Researcher: The target is the thiol:disulfide interchange protein DsbE homolog from Paracoccus denitrificans: LLRDDPDALPSAMIGREAPSVGEATLPGKVQLTDEMLRQPGVKLVNFWASWCPPCRAEHPTLTELSARLPVYGVDLKDPEGAALGFLSEHGDPFHALAADPRGRVAIDWGVTAPPETFIIDGSGRILHRHAGPLVREDYTNRFLPELEKALAAE

The starting nanobody is: QLQLVESGGGLVQPGGSLRLSCEASGFTISNVFTYWYRQAPGKQRELVAFIWFDGDTNYADSVKGRFTISRDNAKNTVYLQMNSLRPEDTAIYYCVTRIFTEISTPPYWGKGTPVTVSS

Backbone model:
């Protein structure tokens, strides 16, 4: 039997310190580091790829969010040229980026497909994992309340 | 209709081997991401093994070197070869995939196949 609920994938990472983001990045971009995740303030980590249609669909939401708080990206299994082309065409909302060409960062974070967005607190702990794009009711009814709760607790 | 059907679970002694199968229907397994999760009694589900659409594989540290995930595109099937089994590998093993639409990535789960490793 198949389950219909896209959020039925549990995450054992909630409440834990965020795993490493690795040491790779995209040419010309600010490298995302593990230390950045431990800085004070709520921040987001978004797993994405240029070949990912729903990642394109959520891109305007990420742009809006990047004006409010740090938004970091992990570029998953994506040729560098394709990734840079995507950001050039659609804008780059990310304050810093990591590259995950082998999927090792994704596995450590429990990410099974892009897009996924994590809310990280000021001590580097994962407060929330959102599987799927930040669009429509998934954004307004599921993700945004968790983000506002995290921001209010700062 | 999209389906994933696991098989190959059972009872095995420590040190033994099992091969789990996950047969897909209604979609092409080589166009998606396929994973094996497991859930032991009273525990949260944990990711075990992962095969990317390009054939790259990743493993949880707890099974690396003992388990191998593979894919047979002609049979539309993903396998999990489990060697050197330990009592802590006892769990229900689920095959899971993610399928993209323009605005979603819904997961599809198999029914699960139980594996018991008894000392």
């Amino acid at each position: 039997l198949l389950r219909d609920d896209p959020d039925a994938l549990p995450s054992a990472m909630i409440g834990r310190e965020a795993p490493s983001v690795g040491e790779a990045t995209l040419p010309g971009k600010v490298q995302l580091t593990d230390e950045m995740l431990r800085q004070p303030g709520v921040k987001l980590v978004n797993f994405w790829a240029s070949w990912c249609p729903p990642c394109r669909a959520e891109h305007p939401t990420l742009t809006e969010l990047s004006a409010r708080l740090p938004v970091y990206g992990v570029d998953l299994k994506d040729p560098e040229g394709a990734a840079l082309g995507f950001l050039s065409e659609h804008g780059d909302p990310f304050h810093a980026l990591a590259a995950d060409p082998r999927g090792r960062v994704a596995i450590d974070w429990g990410v099974t497909a892009p897009p996924e967005t994590f809310i990280i607190d000021g001590s580097g702990r994962i407060l929330h994992r959102h599987a799927g794009p930040l669009v429509r009711e998934d954004y307004t009814n599921r993700f945004l309340p968790e983000l506002e709760k995290a921001l209010a607790a700062e | 209709q999209l389906q994933l059907v696991e098989s190959g679970g059972g009872l095995v002694q420590p040190g033994g081997s099992l091969r789990l199968s996950c047969e897909a229907s209604g979609f092409t397994i080589s166009n998606v991401f396929t994973y094996w999760y497991r859930q032991a009694p009273g525990k949260q589900r944990e990711l075990v093994a992962f095969i990317w659409f390009d054939g790259d594989t990743n493993y949880a540290d707890s099974v690396k070197g003992r388990f191998t995930i593979s894919r047979d595109n002609a049979k539309n099937t993903v396998y999990l070869q489990m060697n050197s089994l330990r009592p802590e590998d006892t769990a229900i093993y689920y095959c899971v995939t993610r399928i993209f639409t323009e605005i979603s990535t819904p997961p599809y789960w198999g029914k699960g196949t139980p594996v018991t490793v008894s000392s």

How does it sit?

Modeller: Numbering each chain sequentially, binder Phe33 and Phe100 rest on target Trp51, Ala113 and Pro114. CDR2 covers target Ile107 and forms salt bridges with Lys77. All structures and binding changes here come from computation, not measurement.

Researcher: With that as the reference, what do N58Y and R98F do?

Modeller: Asn58 touches target Ile107. Arg98 contacts target Leu9 and Ala113, hydrogen-bonds to Thr112 and pairs with Glu116, near Arg129. The round is predicted to be neutral, so the reference stays. The pose shifts, Tyr58 keeps its partner, and Phe98 offers only packing. Gains and losses may cancel.

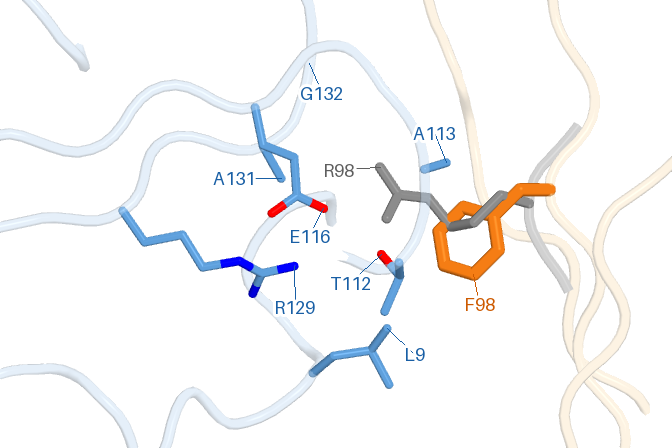
R98F near target Thr112 and Glu116, with the old side chain gray, the new orange and target residues blue. These views use one predicted model apiece and draw its polar contacts as dashes; some don't hold up in repeat predictions, and the text doesn't count them.

Researcher: What about F33P with T105S?

Modeller: Phe33, in CDR1, lies against the target's Trp51 patch; Thr105, in CDR3, grazes target Pro54 and Pro114. Computed binding probably goes down. Ser105 remains peripheral, Pro33 has no steady contact, and binder Asp54 loses its bridge to target Lys77, which may contribute.

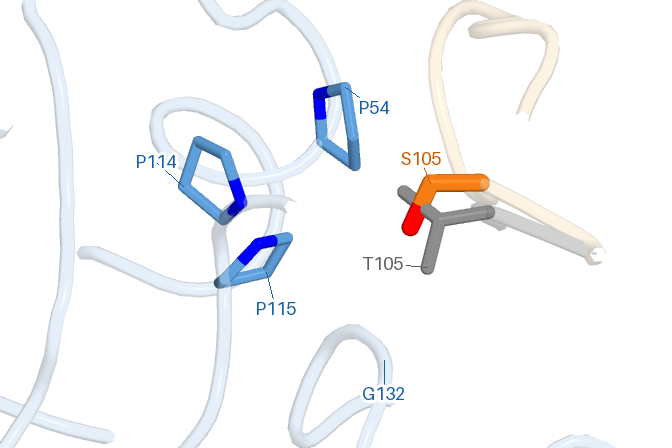
T105S near target Pro54, Pro114, Pro115 and Gly132.

Researcher: And N58Y with P106D?

Modeller: Asn58 meets target Ile107, while Pro106 in CDR3 has no steady partner. This design is predicted to bind better and becomes the reference. Tyr58 stays on target Ile107, and Asp106 forms a salt bridge with target Arg3. That charge pairing plausibly helps, though neither edit is tested alone.

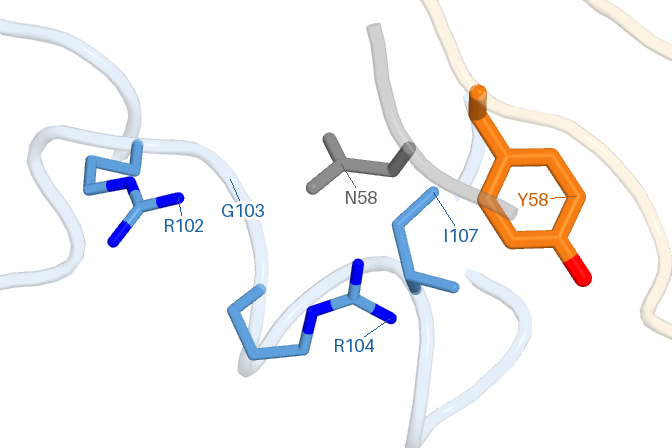
N58Y near target Arg102, Gly103, Arg104 and Ile107.

Researcher: How do F33I and E102D fare?

Modeller: Phe33 now contacts target Trp51 and Thr112 through Pro114; Glu102, in CDR3, pairs with target Arg56. The predicted effect is probably negative. Ile33 keeps only target Ala113, and Asp102 loses the salt bridge, perhaps because it is too short.

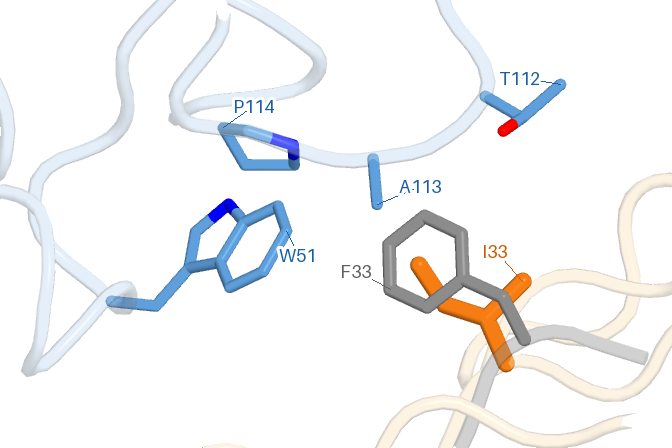
F33I near target Trp51, Thr112, Ala113 and Pro114.

Researcher: What happens with F53I and T105M?

Modeller: Phe53, in CDR2, leans on target Trp51, and Thr105 on target Pro54. The pair is predicted to be harmful. Met105 reaches target Ala113, but Ile53 has no steady partner, suggesting that a smaller, branched side chain cannot replace the ring.

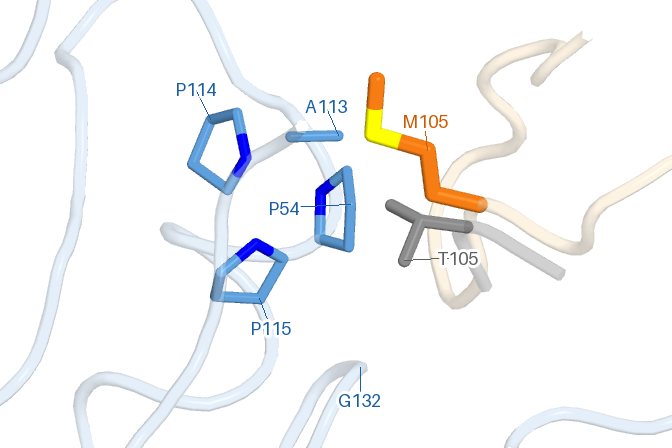
T105M near target Pro54, Ala113 and Pro114.

Researcher: And V96M with T101F?

Modeller: Both sit in CDR3, Val96 brushing target Leu9 and Thr101 skimming target Pro53 and Pro54. Computed binding goes down. Neither larger side chain gains a firm contact, and binder Phe100 loses target Cys52, so the bulk may disturb neighbouring packing.

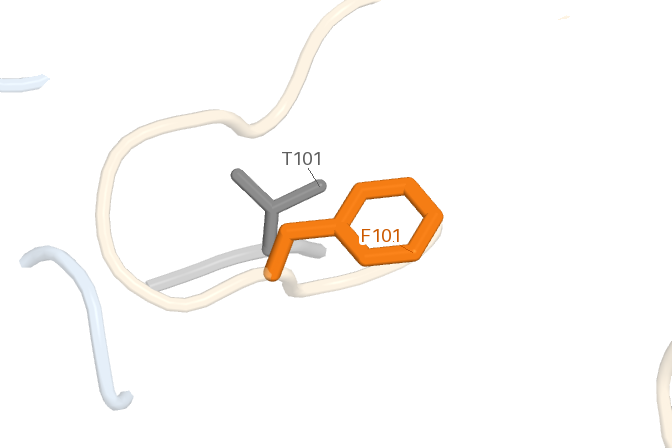
T101F, with no target residue close enough to be drawn.

Researcher: What about T101W with I103N?

Modeller: Thr101 skims those same prolines, and Ile103 lightly touches a target patch including Pro133, Val135 and Arg136. The design is predicted to bind worse. Asn103 settles against target Arg136, while Trp101 remains marginal. Binder Phe100 again loses target Cys52, hinting that large rings at 101 unsettle the loop.

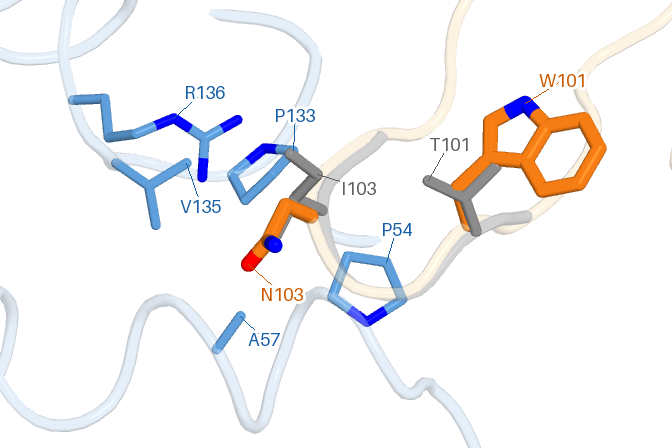
I103N and T101W near target Pro54, Pro133 and Arg136.

Researcher: What do F53W and S104M do?

Modeller: Phe53 rests on target Trp51; Ser104, in CDR3, grazes target Pro54 and Pro133. The predicted effect is negative. Trp53 adds target Lys77 and Met104 reaches target Arg3. Those gains don't explain the result, though lost packing elsewhere, on target Cys52 and Pro6, might.

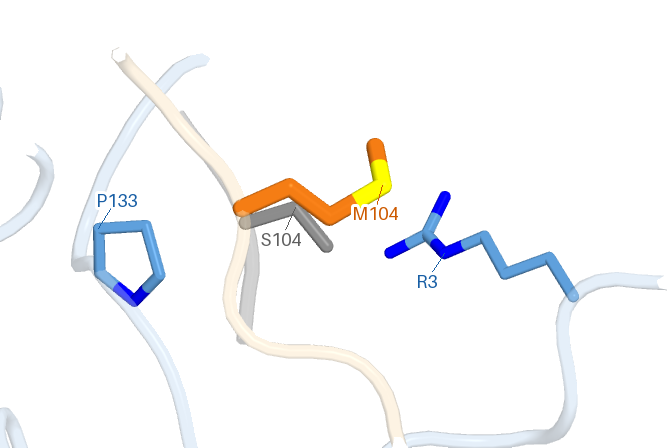
S104M near target Arg3 and Pro133.

Researcher: And R98N with E102Q?

Modeller: Arg98 bonds to target Thr112 and Glu116 and touches Leu9 and Ala113; Glu102 pairs with target Arg56. These edits are predicted to be deleterious. Asn98 retains only target Ala113, and Gln102 makes glancing contacts. Neutral amides cannot form either salt bridge, a likely cost.

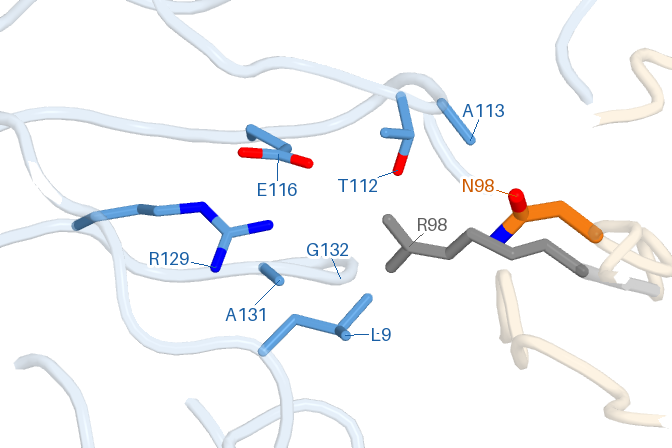
R98N near target Leu9, Thr112, Ala113 and Glu116.

Researcher: How about F33P with T105V?

Modeller: Phe33 covers the target's Trp51 patch, and Thr105 touches target Pro54. Computed binding goes up, and both edits join the reference. Pro33 has no steady contact, Val105 brushes target Pro54, Ala113 and Pro114, and binder Phe100 gains target Pro53. Valine may suit this nonpolar surface better than the serine previously paired with F33P, but the reference also differs between those rounds.

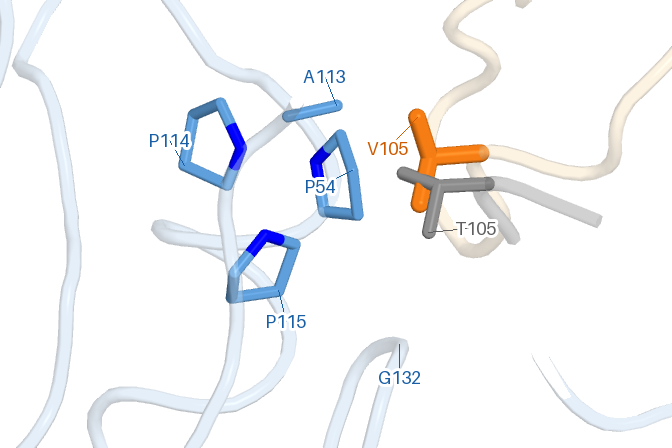
T105V near target Pro54, Ala113, Pro114 and Pro115.

Researcher: What follows from Y58D and S104M?

Modeller: Tyr58 lies on target Ile107, and Ser104 hardly reaches target Pro54 and Pro133. The design is predicted to bind far worse. Met104 makes only faint contacts, while Asp58 still meets target Ile107. A charge against that hydrophobic side chain is plausibly costly, although S104M appears in both this setback and an earlier one.

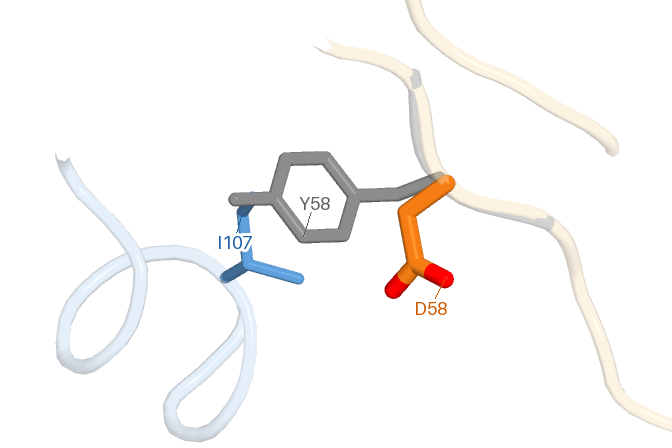
Y58D near target Ile107, with the old binder laid onto the new pose.

Researcher: And F53I with E102V?

Modeller: Phe53 contacts target Trp51, and Glu102 bridges to target Arg56. The round is predicted to be harmful. Ile53 again lacks a steady contact, and Val102 cannot pair with a charge. Either loss could be responsible.

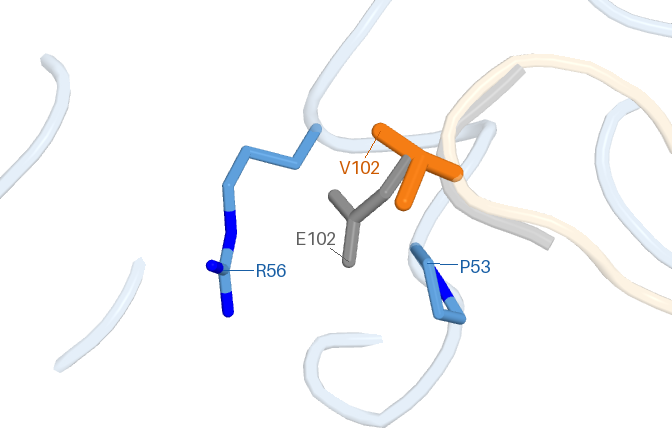
E102V near target Pro53 and Arg56.

Researcher: What about P33V with F100Y?

Modeller: Pro33 has no steady partner, while Phe100 nestles against target Trp51, Cys52, Pro53, Pro54 and Pro114. The predicted effect is strongly positive, making this the reference. Tyr100 keeps that packing and hydrogen-bonds to the backbone of target Pro114; Val33 grazes target Thr112 and Ala113. The added hydroxyl may anchor a ring that already fits, though the two edits cannot be separated.

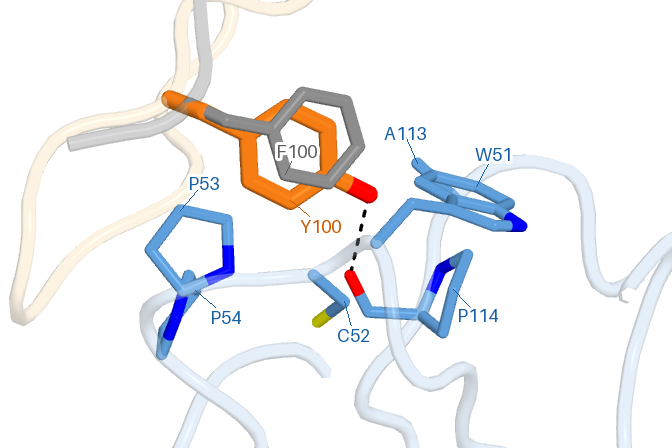
F100Y near target Trp51, Cys52, Pro53, Pro54 and Pro114.

Researcher: And V33N with E102W?

Modeller: Val33 grazes target Thr112 and Ala113, and Glu102 now only skims target Pro53, Pro54 and Ala57. Computed binding goes down. Asn33 hydrogen-bonds to the backbone of target Thr112, and Trp102 gains nothing firm. Binder Trp52 loses target Gly103 and Ile107, which may outweigh the new bond.

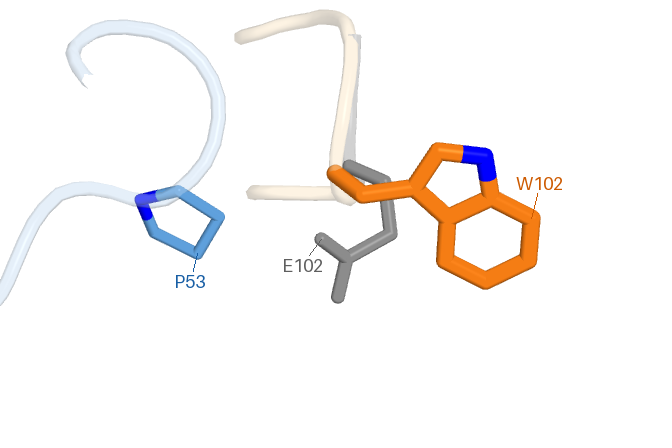
E102W near target Pro53.

Researcher: Which design comes out best?

Modeller: The one carrying F33V, N58Y, F100Y, T105V and P106D, predicted to bind far better than the start: QLQLVESGGGLVQPGGSLRLSCEASGFTISNVVTYWYRQAPGKQRELVAFIWFDGDTYYADSVKGRFTISRDNAKNTVYLQMNSLRPEDTAIYYCVTRIYTEISVDPYWGKGTPVTVSS

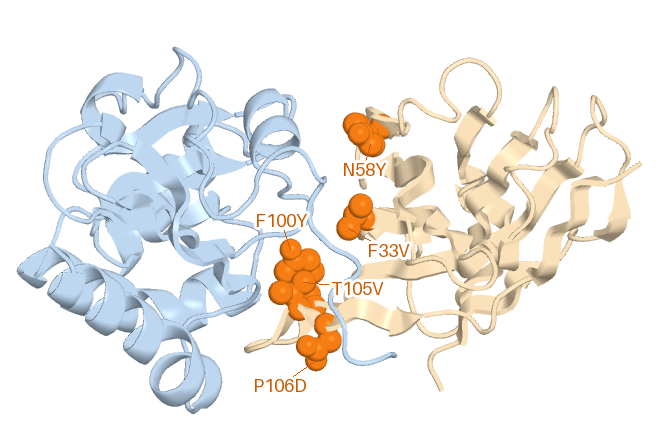
The final complex, with the target pale blue, the binder pale orange and side chains that differ from the start as orange spheres.

Researcher: What does this target want from a binder?

Modeller: The predictions favor an aromatic interface, confidently modelled in this design. Binder Tyr100 covers target Trp51 through Pro54 and bonds to Pro114's backbone. Binder Phe53 meets target Trp51, binder Trp52 and Tyr58 cover target Ile107, and binder Tyr35 bonds to target Thr112. Charges complement the rings: binder Asp54 and Asp56 pair with target Lys77, and binder Arg98 with target Asp5.

They also favor compact valines at binder positions 33 and 105. Binder Asp106 arrives with a predicted gain, though its salt bridge is absent from the final interface. Since the edits come in pairs, the cautions are tentative: in the binder, avoid aspartate at 58, bulky side chains at 101 or 104, and replacing Phe53 or Glu102.